Researcher: A phenylalanine sits in a loop of this target, right beside an aspartate. The protein is a Knr4/Smi1-like domain-containing protein from Bacteroidota, possibly just one domain of it, and the binder is an 84-residue minibinder.

Target: MNLLSQHLQFITKKSDHETLNKRFQTRYSYLPDDYLAFLKTYSLLTNQSDTTWFNSIADFNETNDENDFKWNEFEIQSLDAFDGDVEIEQEVKNFWNKHIPIILSVKKGYSYFAINVSEENFGKIYYGDEPEFEEAVLVSNSFTSFIEAIQNKSLKKEYLDLF

Starting binder: SKLIEFFKSSDEDDEEILDELMRLLKEIKEMYEKSSNPSPALGIMINRFERMLEKAPNSDKPPSRRMFKALEERAEQLFEELSQ

How does the binder meet that loop?

Modeller: Its helices 3 and 4 rest against the target's Phe69, with nearby side chains reaching Asp50, Asp68, Glu73 and Glu130 on this acidic surface. Every structure and effect on binding here is a computed estimate, not a measurement.

Researcher: In the first trial, does A41F+R48M raise predicted binding?

Modeller: It doesn't; it lowers it sharply, and no reliable complex emerges. In helix 3, the binder's Ala41 starts against the target's Pro131. Binder Arg48 lies on target Gln77 and Phe133, forms a salt bridge with Glu130 and hydrogen-bonds to the Pro131 backbone. Methionine cannot supply those polar links, and phenylalanine may crowd the proline, but the two effects can't be separated.

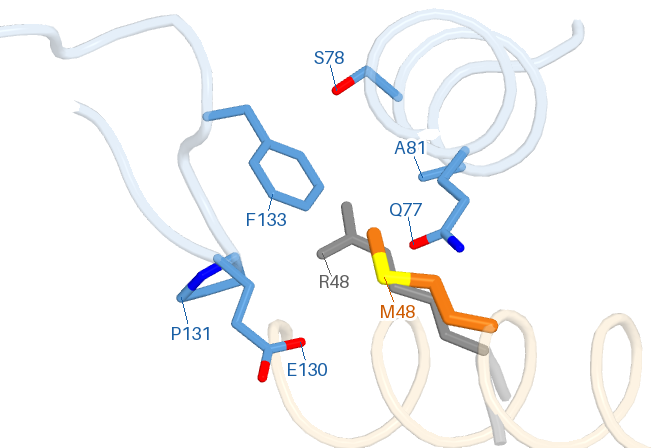
R48M near target Glu130, Pro131 and Phe133, with the old side chain gray, the new one orange and target residues blue. Only one of the repeated predictions is pictured each time, with dashes for its possible hydrogen bonds; a bond that most other predictions lack is treated as absent in the text.

Researcher: What's the predicted binding outcome of M52K+S64Y?

Modeller: A large reduction, with no dependable placement of the binder. Its Met52 ordinarily touches target Phe69 and Glu73, while its loop residue Ser64 hydrogen-bonds to target Asp68. A charge beside the aromatic ring could be costly, as could a bulky tyrosine in the loop.

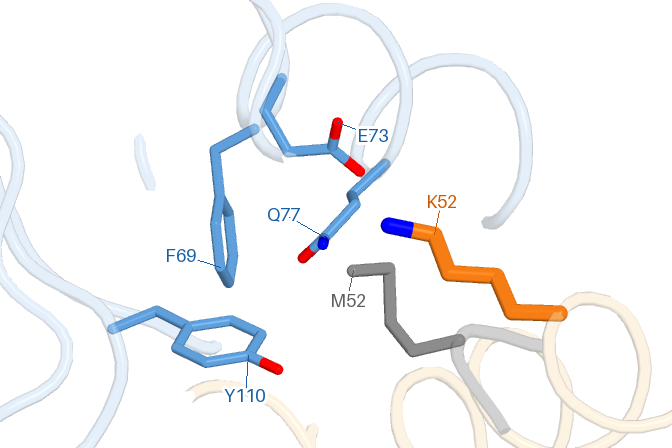
M52K laid onto the earlier design's pose, near target Phe69, Glu73 and Tyr110.

Researcher: Say we engineer S64D into the binder. Gain, loss or no real change in predicted binding?

Modeller: Loss. Like the serine, the aspartate hydrogen-bonds to target Asp68, but it brings a negative charge close to that residue's own. Repulsion is the likely cost. Binder Arg66 also stops packing against target Asp50.

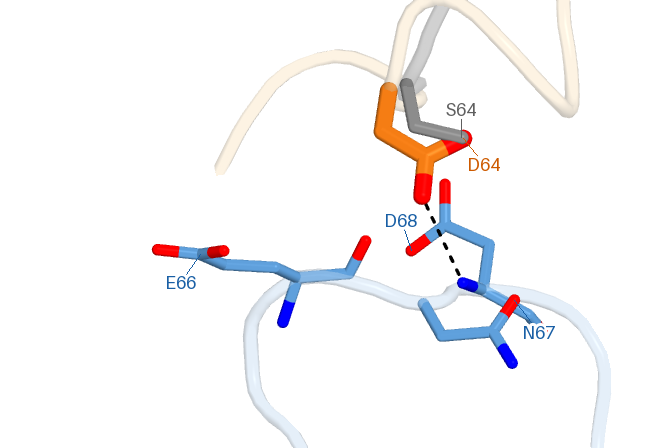
S64D beside target Glu66, Asn67 and Asp68.

Researcher: Is R74H predicted to strengthen binding?

Modeller: No, it weakens it greatly, leaving the binding mode uncertain. The binder's Arg74, in helix 4, lies against target Tyr110 and pairs with Glu130. Histidine is shorter and mostly neutral, so it probably cannot do both jobs.

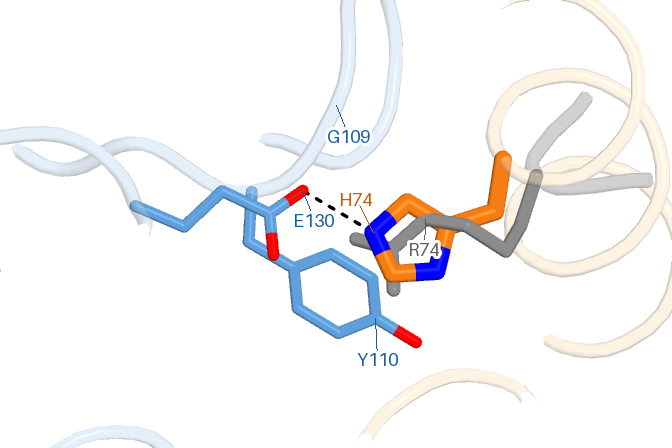
R74H with target Gly109, Tyr110 and Glu130.

Researcher: What outcome is expected for R48G?

Modeller: A steep drop, without a credible complex. Glycine removes the side chain that spans target Gln77, Glu130, Pro131 and Phe133, and it can loosen a helix too. This swap comes alone, so it shows how much the prediction depends on binder Arg48.

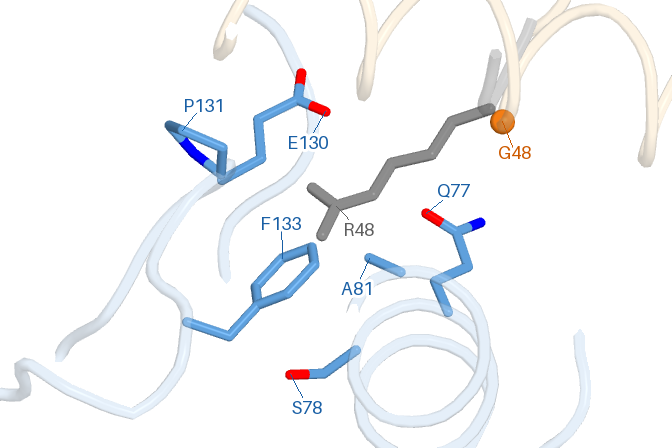
R48G among target Gln77, Glu130, Pro131 and Phe133.

Researcher: Suppose we make S64H+R66Y. Gain, loss or no real change?

Modeller: A large predicted loss, and the binder has no trustworthy position. Its Arg66, early in helix 4, normally contacts target Trp53 and Phe69, forms a salt bridge with Asp50 and hydrogen-bonds to Asn67. Tyrosine gives up the charge, while histidine may disturb binder Ser64's bonding to target Asp68. Either could be responsible.

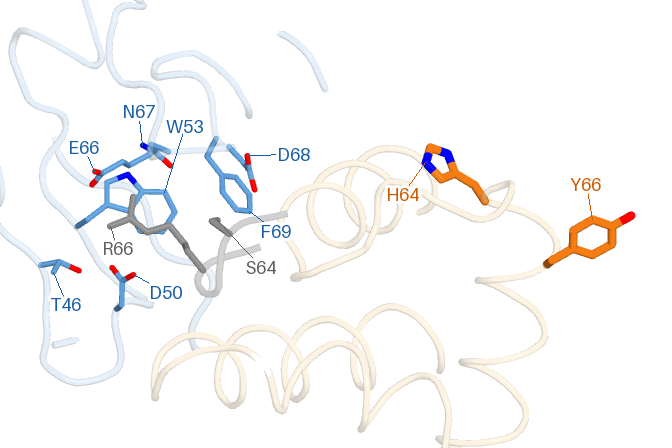
S64H+R66Y laid onto the earlier design's pose, near target Asp50, Trp53, Asp68 and Phe69.

Researcher: Does I44V+K61E raise modelled binding?

Modeller: It doesn't; it lowers it. The binder's Ile44 touches target Pro131, and its loop residue Lys61 hydrogen-bonds to the backbone of target Asp65. Neither replacement holds a lasting contact. Valine may be too short, and glutamate may be repelled by the acidic loop. Binder Arg51 picks up target Asp80, but binder Lys69 leaves target Ser49.

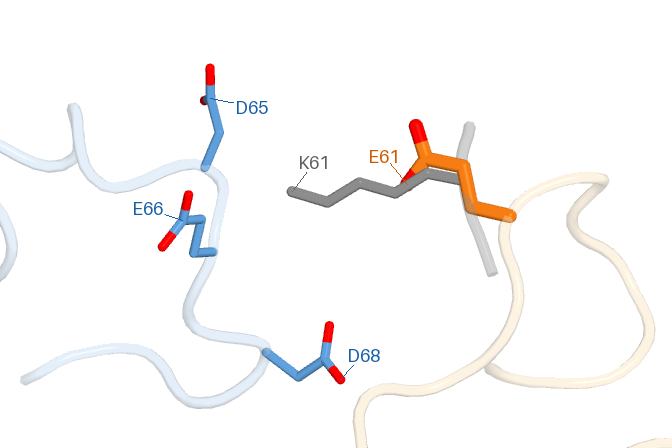
K61E near target Asp65, Glu66 and Asp68.

Researcher: What's the predicted outcome of R74M?

Modeller: A reduction, though milder than with histidine. Methionine still rests on target Tyr110 but loses the salt bridge to Glu130, suggesting that a flexible chain does part of arginine's job and the charge adds to it. Binder Ile44 and Lys69 also slip off target Pro131 and Ser49, respectively.

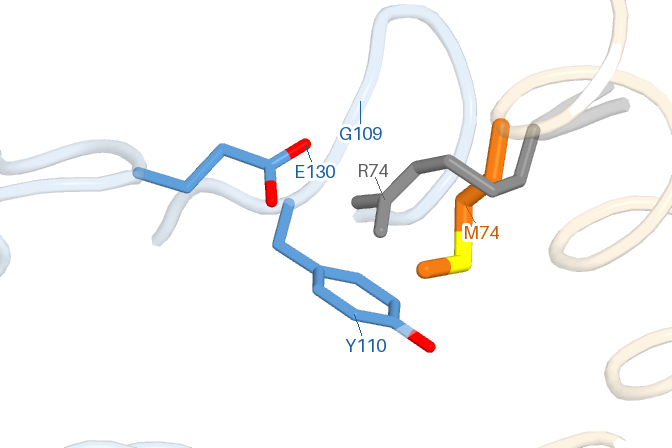
R74M beside target Tyr110 and Glu130.

Researcher: Say we build in M52N+M67V. Which way does the prediction move?

Modeller: Far down, with no convincing docked arrangement. Both binder methionines cover target Phe69, Met52 from helix 3 and Met67 from helix 4, and Met67 also touches target Asp68. Polar asparagine and short, branched valine would presumably leave the ring less well covered, though their shares of the loss are unknown.

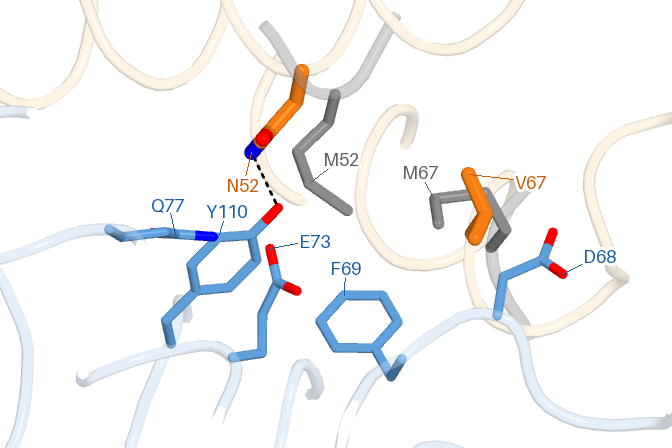
M52N+M67V around target Asp68, Phe69 and Glu73.

Researcher: Does R66K improve predicted binding?

Modeller: It doesn't; binding falls heavily and the complex becomes uncertain. Lysine keeps the positive charge for target Asp50, so charge alone seems insufficient. Arginine's flat guanidinium group can lie against aromatic rings such as target Trp53 while donating several hydrogen bonds, which lysine's small tip imitates poorly.

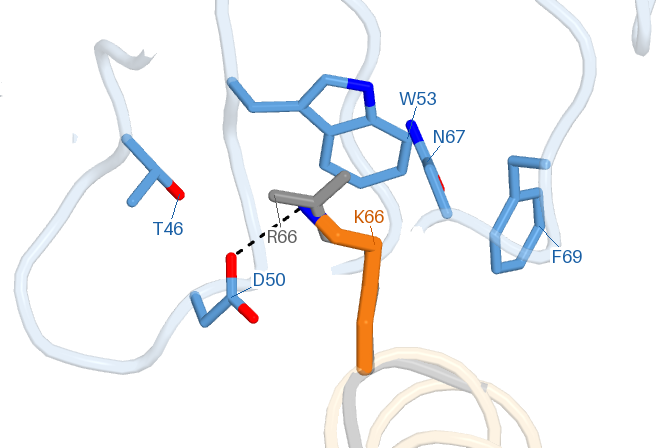
R66K near target Asp50, Trp53, Asn67 and Phe69.

Researcher: What's the computed binding outcome of N47L+K55R?

Modeller: An improvement, making this the best design so far. In helix 3, binder Asn47 has no stable partner, whereas leucine grazes target Asp80 and Ala81. Arg55 keeps the lysine's salt bridge to target Glu73 and adds a hydrogen bond to the Asp68 backbone, although binder Lys69 lets go of target Ser49. Arginine's broader bonding may help, as may leucine's preference for helices. Both swaps carry forward, with the credit unresolved.

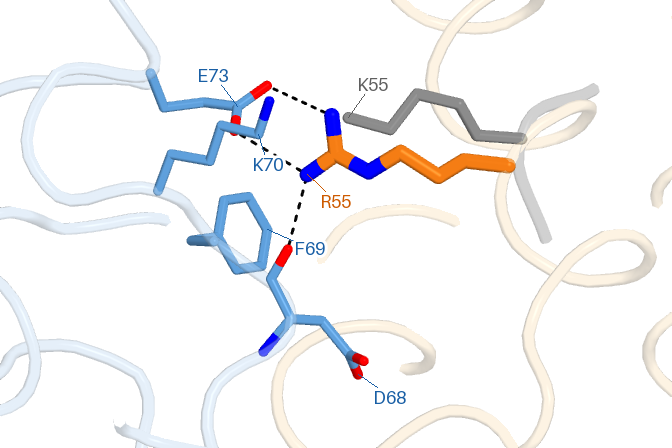
K55R beside target Asp68, Phe69 and Glu73.

Researcher: Say we add R66L to that design. Gain, loss or no real change?

Modeller: A large loss in predicted binding, with no reliable fit. Leucine offers a greasy surface to target Trp53 and Phe69 but nothing polar for Asp50 or Asn67. Taken with lysine's result, this suggests the site needs arginine's shape and charge together.

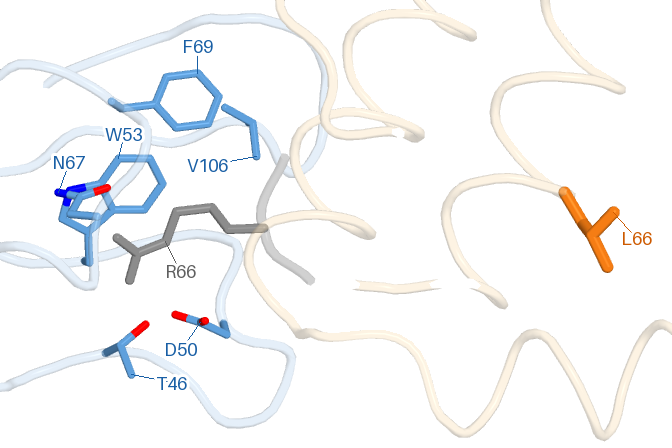
R66L laid onto the earlier design's pose, near target Asp50, Trp53 and Phe69.

Researcher: Is R65H expected to raise binding?

Modeller: It isn't; binding is about flat. Binder Arg65, in helix 4, only brushes target Ser49 and Asp50, and histidine still skims Ser49. There seems little to lose at this edge. The best design so far keeps its arginine.

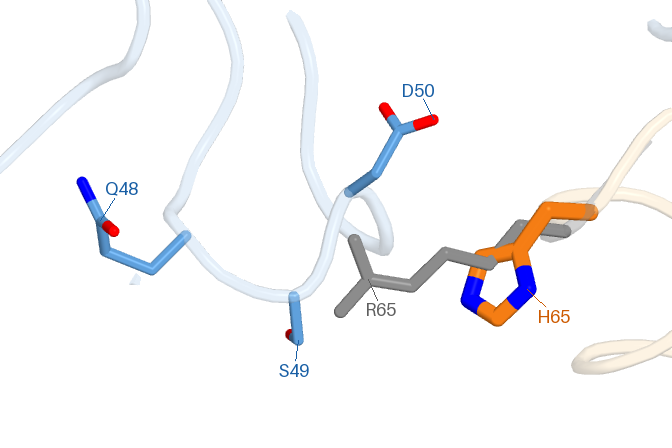
R65H near target Gln48, Ser49 and Asp50.

Researcher: What's the predicted outcome of Q77Y in the binder?

Modeller: An improvement, and it joins the best design so far. The glutamine in helix 4 has no consistent partner, but tyrosine reaches target Lys108, whose long chain is a plausible surface for a ring. Other contacts shift and may contribute. Binder Met45 meets target Glu130, and binder Met52 meets target Tyr110. Binder Arg55 trades its bond to the target's Asp68 backbone for a salt bridge with Asp80, while binder Arg66 loses its packing on target Asp50 and its hydrogen bond to Asn67.

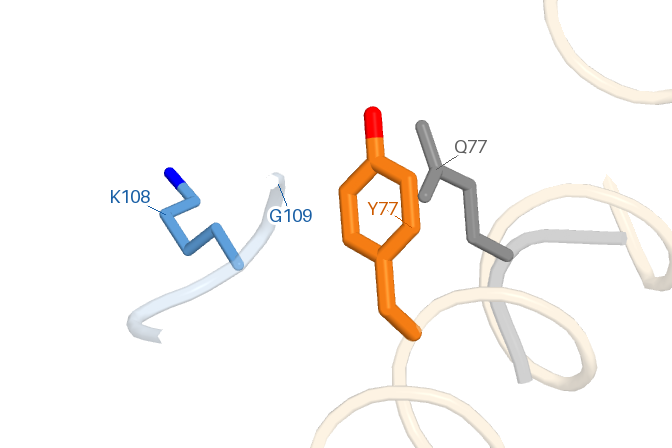
Q77Y beside target Lys108 and Gly109.

Researcher: Suppose we then introduce R74F. Gain, loss or no real change?

Modeller: A large predicted loss. Phenylalanine keeps neither of arginine's contacts, with target Tyr110 or Glu130. Binder Arg66 gains target Phe69, but binder Ala70 loses its backbone hydrogen bond to target Tyr110, and binder Ser64 loosens from target Asn67 and Asp68. Both rings tried here fare worse than methionine, so reach and flexibility probably matter alongside charge.

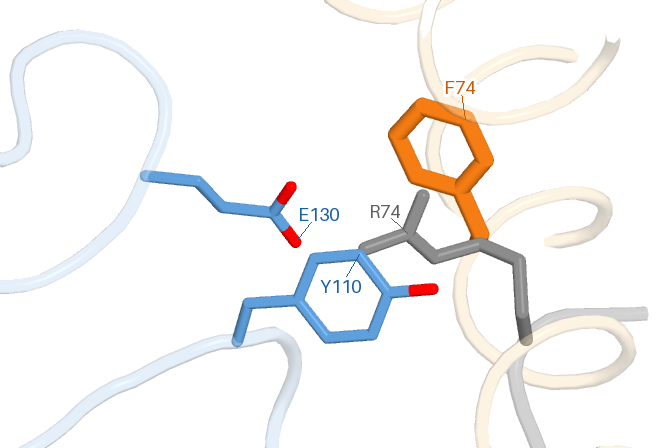
R74F with target Tyr110 and Glu130.

Researcher: Does I44L+M45R raise predicted binding?

Modeller: It doesn't; it lowers it. Binder Leu44 only grazes target Ala81 and Pro131, where isoleucine sits firmly on the proline. Binder Arg45 keeps methionine's contact with target Glu130 and adds a salt bridge and a hydrogen bond to its backbone. Those additions look favorable, so the contacts don't fully explain the result. Looser packing may cost more, or Glu130 may already be well served by binder Arg48 and Arg74.

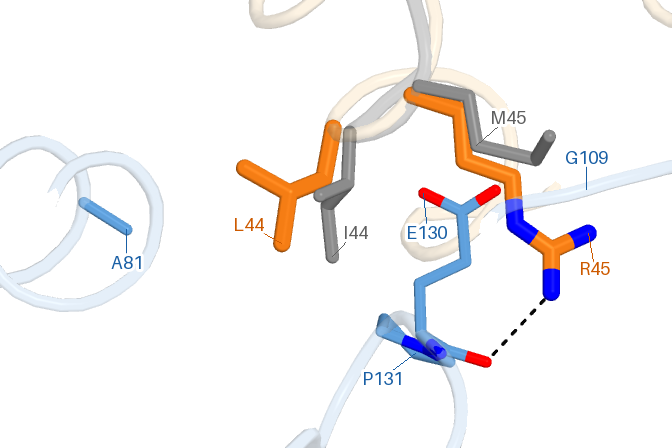
I44L+M45R near target Ala81, Glu130 and Pro131.

Researcher: Which design comes out best overall?

Modeller: The one carrying N47L+K55R+Q77Y. It is predicted to bind far better than the start, with a confidently modelled interface.

Its sequence: SKLIEFFKSSDEDDEEILDELMRLLKEIKEMYEKSSNPSPALGIMILRFERMLERAPNSDKPPSRRMFKALEERAEYLFEELSQ

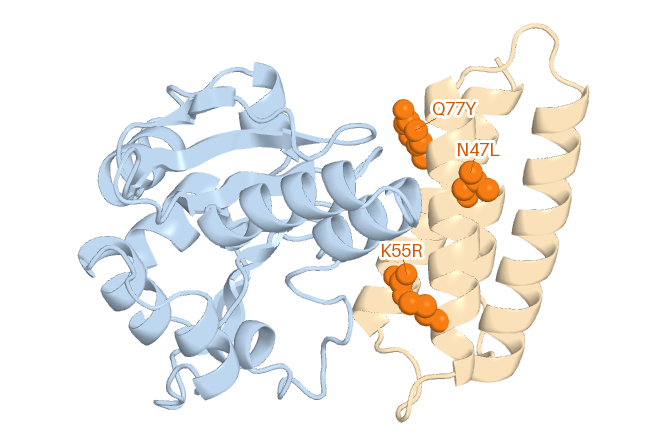
The whole final complex, with the target pale blue, the binder pale orange and side chains that differ from the start as orange spheres.

Researcher: So what does this target want from a binder?

Modeller: The predictions favor arginines that combine packing with a salt bridge. Binder Arg48 and Arg74 share target Glu130 while resting on Phe133 and Tyr110, respectively, and binder Arg66 joins target Asp50 and Trp53.

They also favor keeping binder Met52, Met67 and Ala70 around target Phe69, and binder Ala41 and Ile44 against target Pro131, though evidence there comes only from paired swaps or contacts. Small, neutral Ser64 suits the binder loop facing target Asp68.

The predicted gains come from a ring at binder position 77 against target Lys108, and jointly from binder Leu47 and Arg55, the latter bridging target Glu73 and Asp80. Binder position 65 tolerates histidine.

The predictions argue against acidic side chains facing the target's Asp65 to Asp68 stretch, rings at binder position 74, and giving up the arginines at binder positions 48, 66 or 74, even for lysine at 66.